# A nanobody against UreE, side chain by side chain

Our target was the urease accessory protein UreE from Lichenihabitans: MQRATSIVRRAAVRRDRVTDRVTLDHERRHCRRIVLTSDGGADYLVDLEKASVLEEGDALKLDGGDLVLVVAAAQALLEIRAENPLRLLRVAWHIGNRHTPAEITAEAIYLEDDHVLAEMVRGLGASAATVMRPFRPERGAYHGSGGHGHSHTHDGWDEPSDTSGAA

We began with this nanobody: EVQLAESGGGLVEPGGSLRLSCAASGRISGLNYMGWGRQAPGKQRELVATIRSSGSTYYVDSVKGRFTISRDNAKNTVYLQMNSLKPEDTAVYYCNAFYRTVSGLSDFSWGQGTQVTVSS

In silico complex, binder last:
Amino acid sequence: MQRATSIVRRAAVRRDRVTDRVTLDHERRHCRRIVLTSDGGADYLVDLEKASVLEEGDALKLDGGDLVLVVAAAQALLEIRAENPLRLLRVAWHIGNRHTPAEITAEAIYLEDDHVLAEMVRGLGASAATVMRPFRPERGAYHGSGGHGHSHTHDGWDEPSDTSGAA
Amino acid sequence: EVQLAESGGGLVEPGGSLRLSCAASGRISGLNYMGWGRQAPGKQRELVATIRSSGSTYYVDSVKGRFTISRDNAKNTVYLQMNSLKPEDTAVYYCNAFYRTVSGLSDFSWGQGTQVTVSS
Repeated sequence: MQRATSIVRRAAVRRDRVTDRVTLDHERRHCRRIVLTSDGGADYLVDLEKASVLEEGDALKLDGGDLVLVVAAAQALLEIRAENPLRLLRVAWHIGNRHTPAEITAEAIYLEDDHVLAEMVRGLGASAATVMRPFRPERGAYHGSGGHGHSHTHDGWDEPSDTSGAA
Repeated sequence: EVQLAESGGGLVEPGGSLRLSCAASGRISGLNYMGWGRQAPGKQRELVATIRSSGSTYYVDSVKGRFTISRDNAKNTVYLQMNSLKPEDTAVYYCNAFYRTVSGLSDFSWGQGTQVTVSS
């Protein structure tokens, strides 16, 4: 079983070094030590120094230097829409107050599917429907090591969504 | 640049058999693996079976003993023999391939899918 002890972030991933990929929903993209089964049917031991978030487009670096690409799985999400932009903004504010992971676009907000959240959103005057799609939630301002202030946070927060470079 | 052509789907009675095939074509310098996934309505696409260029195989537990994946390396073609089919096997079955293009890039493609329906 090949082992991965580090993450290569999307911007540094060399596609010519990628030899496999693993498709993971949002929950499974949070890990420290776990065995993952790839799309190619291989098992990899992920053994990171500390618990980390795997973003779509990142890669797991194997001991031999080959890369395993991380792909966000389609999963059940709540798609939230509103009849005007102000209502959608207000919904986003309430979601933020609850510390709920959310993917935010100009047209819709996406959350992991949850009956309680669906009721809350409808109570705010927005619509909610279940869809199957990849989940790429926003990174928080204190994402990373503990929120001491800005000196411990890299400016490495980039737009995580990436078209996987369909060739 | 790479195309996956699936065939063999259809309607079959419970307990019956189908054989899917998928040919990879295009500007490929190497194939790491080929395989099959499936997606029922409202469900995540799941891996079904994979065969590496080495001949090593993988199966999801729900199909072990009933499905067999095989490969014709000379034709870049993968087959899925599906025996003892059950209604829960009803899904669109997608061929996949992980390959290196002639330009040196690694890439992954899904086919268009072929419907398999198991019902009486």

The site ran from helical Arg15 and Asp16 of the target, through loop residues Val18 and Thr19, into a strand carrying Asp20 and Arg21. It also took in the turn from Thr37 to Ala42 and a patch around Ala74 and Met132. Numbering here is sequential along each chain, with no antibody scheme.

All the structures and binding outcomes were computed, and none was measured. Each variant was built on, and compared with, the best design so far, which I'll call the template.

## CDR1 and the Thr19 loop

The first replacement was N32L in CDR1, where the asparagine hydrogen-bonded to the backbone of target Thr19. The predicted effect was stronger binding. Leucine packed against Thr19 instead, which suggested that a nonpolar contact served this spot better than a hydrogen bond competing with water. This variant became the template.

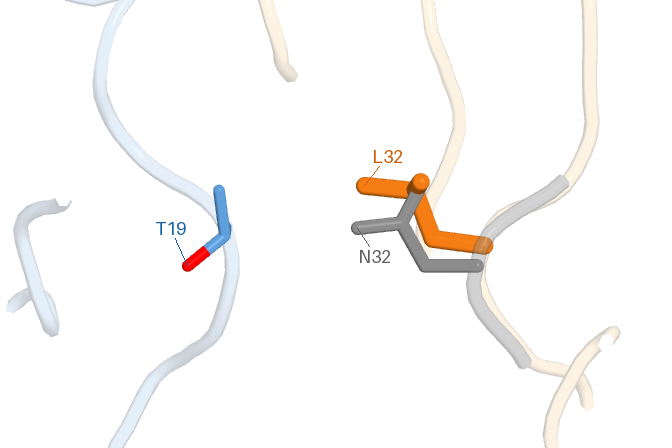
N32L is shown beside target Thr19, with the old side chain gray, the new one orange and the target's residues blue. These views use one predicted model apiece and draw its polar contacts as dashes; the description keeps to bonds found in a majority of the models.

## The Arg15 helix and the Gly40 turn

Next came L105S in CDR3, where the leucine lay against target Arg15 and Asp16. In the model, this left the nanobody no better or worse at binding. Serine only grazed Arg15, while binder Arg100 gained a hydrogen bond to that residue's backbone, perhaps offsetting the lost packing. The template kept leucine.

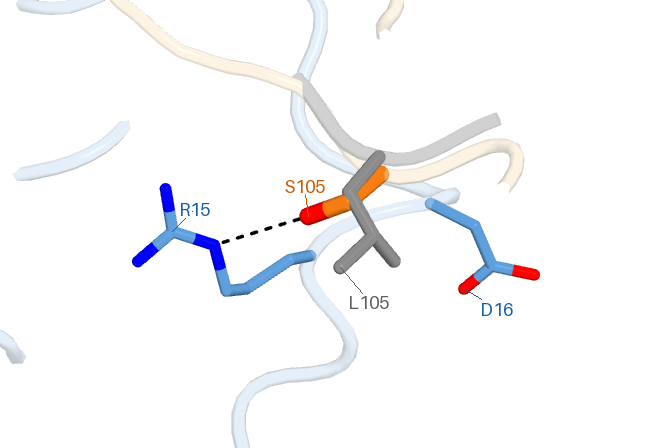
L105S is shown with target Arg15 and Asp16.

Over in CDR2, Y58L replaced a tyrosine that rested on target Thr37 and Gly41. The computed consequence was weakened binding. Leucine reached only Gly41, and binder Tyr33 lost its hydrogen bond to target Asp20. A broad ring probably spanned this turn better than a branched chain, and tyrosine stayed.

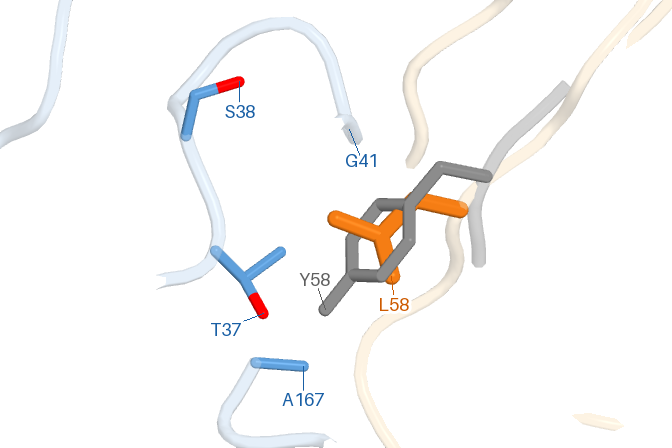
Y58L is shown with target residues including Thr37, Ser38 and Gly41.

Back in CDR3, S106A changed a serine that hydrogen-bonded through its backbone to target Arg15, touched target Val18 and bonded to the Val18 backbone. The model's verdict was that this was probably a better binder. Alanine gave up the bond to Val18 but kept the rest. Apparently the hydroxyl was dispensable, and a small nonpolar group suited the neighboring valine. Ala106 was carried forward.

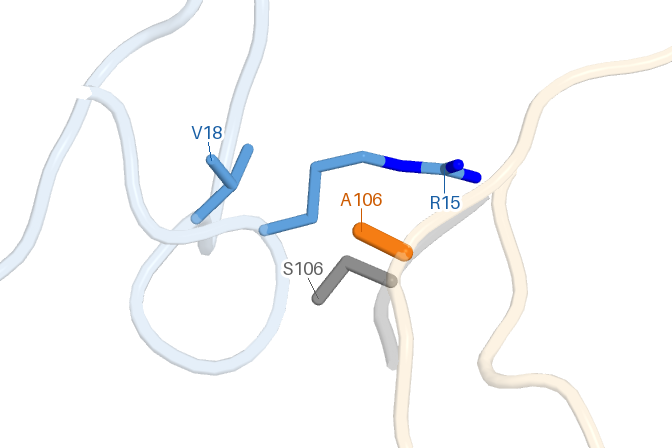
S106A is shown with target Arg15 and Val18.

The pair R52I/R100K replaced two arginines. Binder Arg52 formed a salt bridge with target Asp20 and bonded to the backbone of target Gly40, while binder Arg100 bonded to the target backbone at Asp16 and Val18. The predicted effect was far weaker binding, and the pair was dropped. The nanobody could not be placed reliably, so there were no new contacts to read. Isoleucine cannot form a salt bridge and lysine is a more limited hydrogen-bond donor, so either could have been responsible.

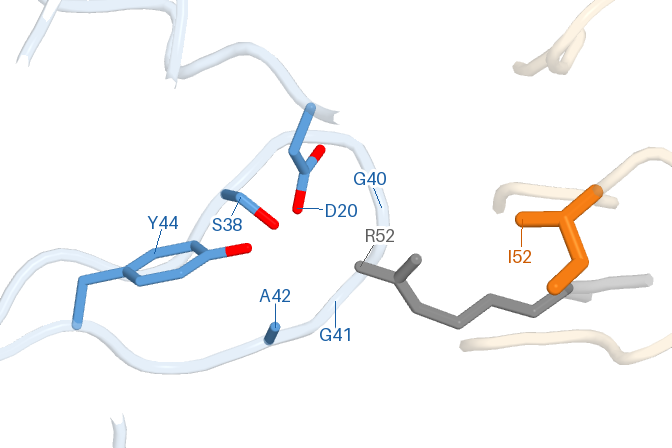
R52I is shown with target residues including Asp20, Ser38 and Gly40.

Y58V/A106Y changed the tyrosine on target Thr37 and Gly41 along with the alanine beside target Arg15 and Val18. In the model, this left the nanobody much worse at binding, with no dependable bound arrangement. Valine may have been too short for the turn, tyrosine too large beside Val18, or both. Neither was kept.

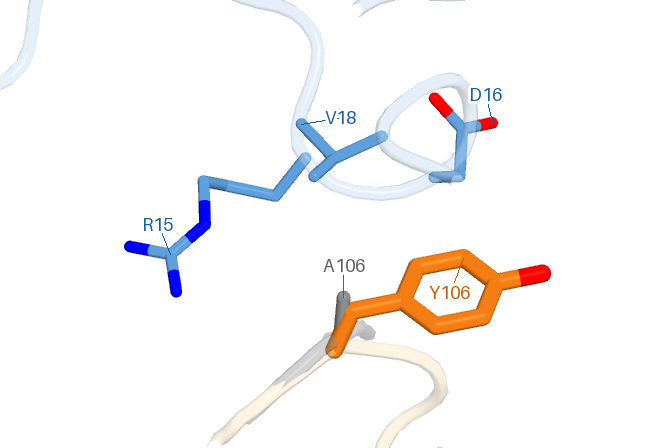
A106Y is shown with target Arg15, Asp16 and Val18.

## CDR3 between the target's arginines

F108D put an acid in place of a phenylalanine that leaned on target Arg21. The computed consequence was preserved binding. Aspartate made a salt bridge with Arg21, and framework Gln44 of the binder picked up contact with target Ala74. The charge pair seemed worth about as much as the ring's packing, and the template did not change.

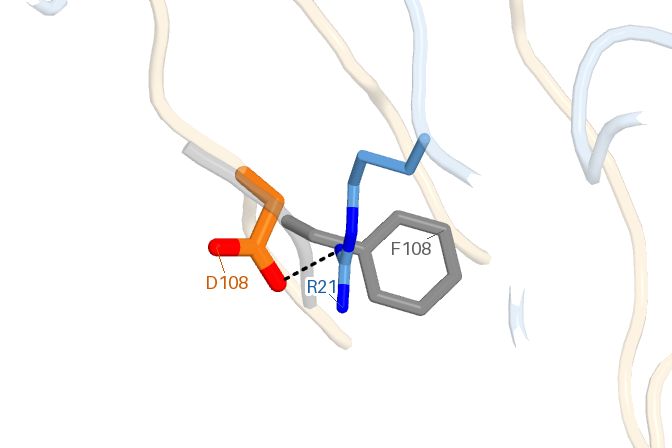
F108D is shown with target Arg21.

L105P returned to the leucine against target Arg15 and Asp16. The prediction marked this as probably a far worse binder. Proline still touched Arg15, but binder Ala106 lost its backbone hydrogen bonds to Arg15 and its contact with target Val18. Proline restricts the backbone, and it plausibly pulled its neighbor out of position. The variant was set aside.

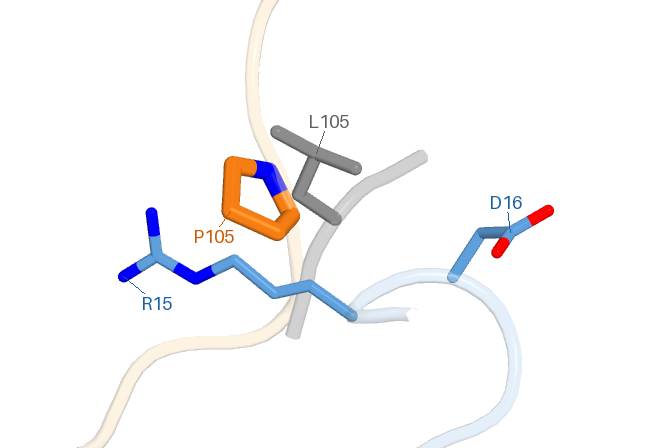
L105P is shown with target Arg15 and Asp16.

L105R exchanged that same leucine for a long, positive side chain. The expected effect was binding neither stronger nor weaker, so leucine remained. The new arginine lay along target Arg15 despite their like charges. Together with the serine result, this suggested that the position was fairly tolerant of size and charge.

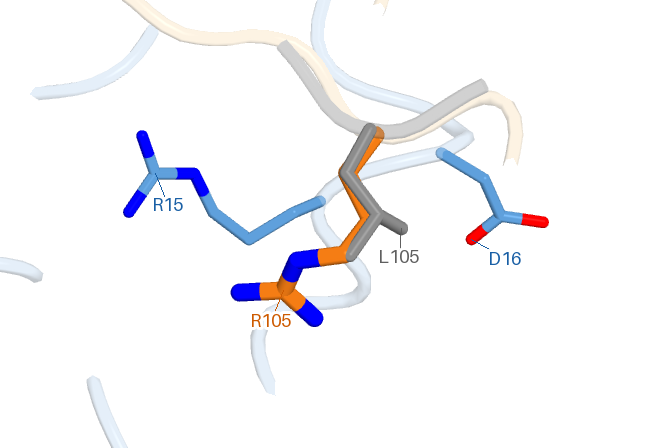
L105R is shown with target Arg15 and Asp16.

## The aromatic contacts and the CDR3 loop

Y58W/F108Y exchanged the ring on target Thr37 and Gly41 and the ring on target Arg21. In the model, the nanobody appeared to bind about as well as before. Each new ring kept its predecessor's partners, so an aromatic face may have mattered more than its exact identity. The template stayed as it was.

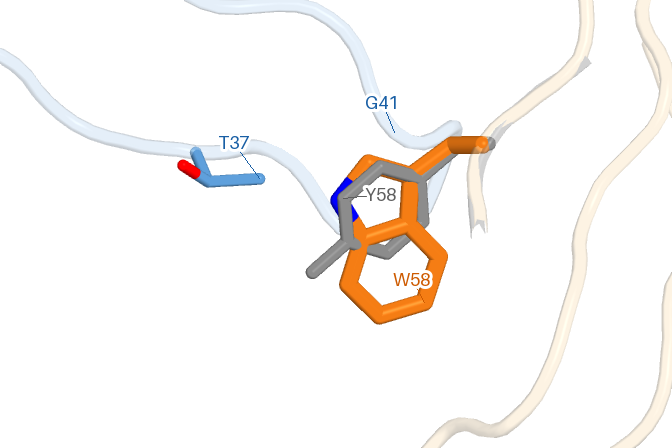
Y58W is shown with target Thr37 and Gly41, with the old binder laid onto the new pose.

G104V/L105W enlarged a glycine that just brushed target Asp16 and the leucine on target Arg15 and Asp16. The predicted consequence was weakened binding. Valine only skimmed those residues, tryptophan packed against Arg15 alone, and binder Ala106 lost its backbone-to-backbone bond with Arg15. Added bulk or reduced flexibility may have shifted the loop, and the pair was not kept.

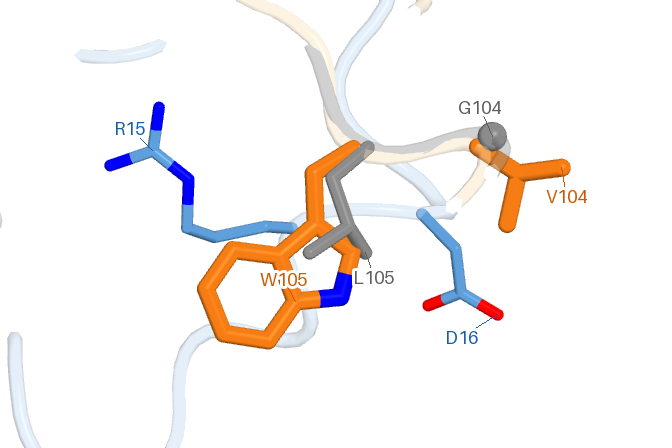
G104V/L105W is shown with target Arg15 and Asp16.

D107Y replaced an aspartate that had formed a salt bridge with target Arg15 at the start, though it hardly reached it in the template. The model's call was a probably worse binder. Tyrosine settled against Arg15 and binder Gln44 gained contacts with target Ala74, but binder Phe98 came away from target Arg21. That loss, or removing a negative charge near Arg15, may have outweighed the gains. Aspartate stayed.

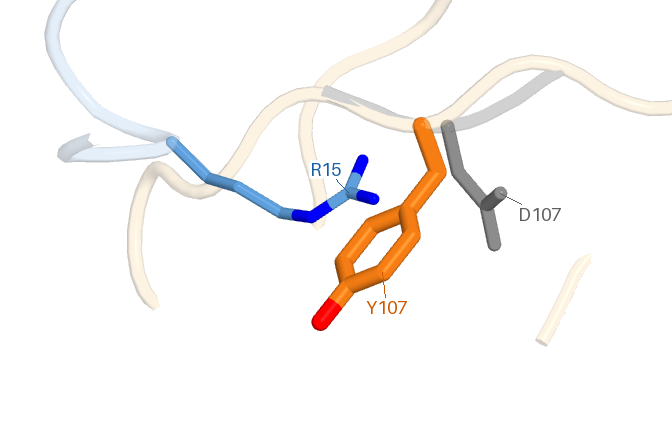
D107Y is shown with target Arg15.

## Along the Arg15 to Arg21 segment

F98L/L105N changed the phenylalanine spanning target Thr19, Asp20 and Arg21, together with the leucine on target Arg15 and Asp16. The predicted effect was stronger binding. Leu98 touched only Asp20, while Asn105 stayed against Arg15 and hydrogen-bonded to the Asp16 backbone. Binder Gln44 also gained contact with target Ala74. The new bond or an easier fit at position 98 might have helped, but neither replacement was tried alone. Both entered the template.

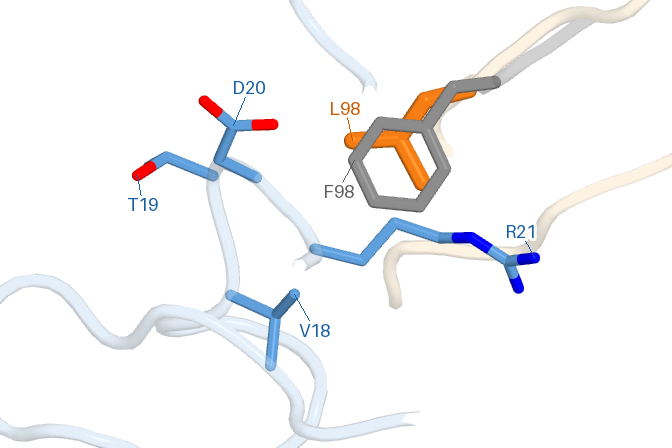
F98L is shown with target Val18, Thr19, Asp20 and Arg21.

N105L/A106K then replaced that asparagine, with its bond to target Asp16, and the alanine held against target Arg15 and Val18. In the model, the nanobody came out far worse at binding. Lysine bonded to the Val18 backbone but lost alanine's contacts, and leucine scarcely met Arg15. Binder Arg100 also lost its bonds to Asp16 and Val18, suggesting that the loop had been unseated. The template was retained.

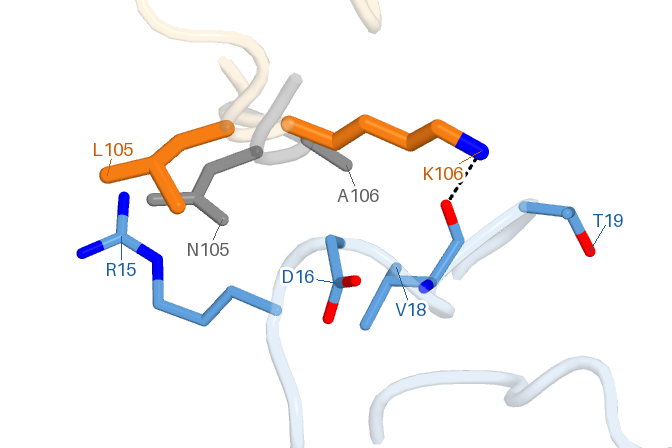
N105L/A106K is shown with target Arg15, Asp16, Val18 and Thr19.

L32Q/A106L altered the leucine on target Thr19 and, again, the alanine beside target Arg15 and Val18. The computed consequence was greatly weakened binding, with no trustworthy placement to inspect. Crowding at position 106 or lost nonpolar contact at position 32 could have explained it. Neither went forward.

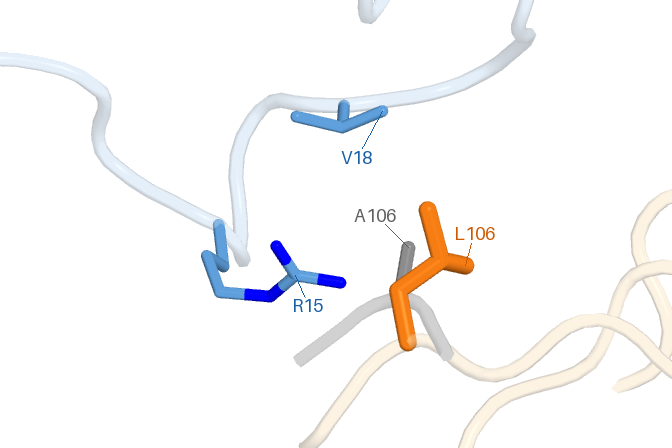
A106L is shown with target Arg15 and Val18.

F108Y, now by itself, added a hydroxyl to the ring on target Arg21. The prediction read as a probably neutral change. Tyrosine packed there as phenylalanine had, and its hydroxyl apparently added little. The template kept phenylalanine.

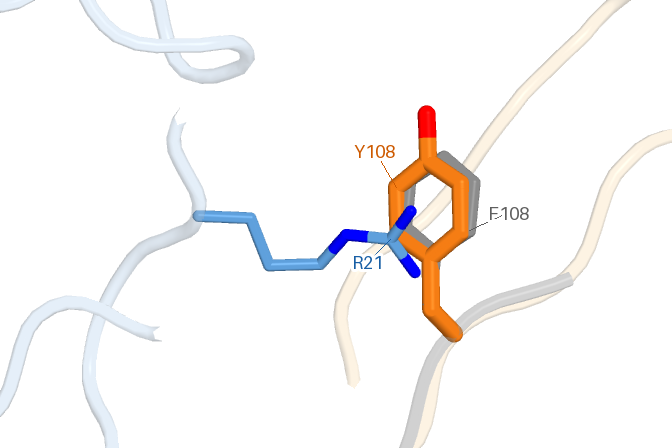
F108Y is shown with target Arg21.

## The whole interface

The best design carried N32L/F98L/L105N/S106A. It had a confidently modelled interface and was predicted to bind far better than the starting nanobody.

Its sequence was: EVQLAESGGGLVEPGGSLRLSCAASGRISGLLYMGWGRQAPGKQRELVATIRSSGSTYYVDSVKGRFTISRDNAKNTVYLQMNSLKPEDTAVYYCNALYRTVSGNADFSWGQGTQVTVSS

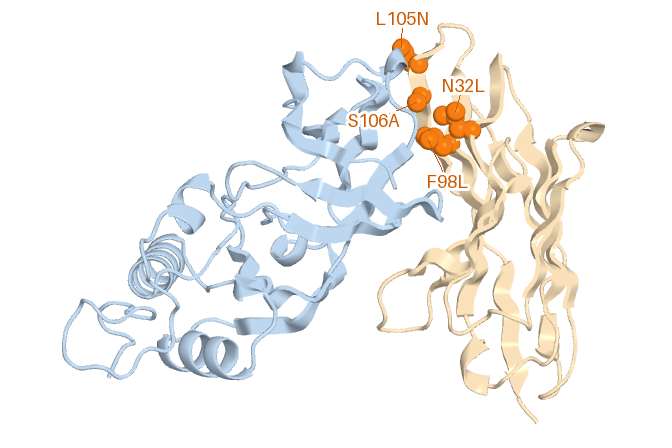
The final complex is shown with the target pale blue, the binder pale orange and the side chains that differ from the start as orange spheres.

So what did this target want? The predictions favored a CDR3 lying close along the target from Arg15 to Val18. On the binder, that meant a small Ala106 pairing its backbone with target Arg15, and Arg100 bonding to the target backbone. Asn105 and Leu98 were favored as a pair, and nonpolar Leu32 suited target Thr19.

At the target's turn, the favored design kept an aromatic ring at binder position 58, with binder Tyr33, Leu47 and Thr50 around target Asp39 and Gly40, and binder Arg52 paired with target Asp20. Binder position 108 could meet target Arg21 with either a ring or an acid.

The predictions argued against proline at binder position 105, leucine at 58 and tyrosine at 107. They also disfavored replacing Arg52 and Arg100 together, enlarging 104 and 105 together, and every variant with a bulky residue at 106, although each of those carried a second replacement.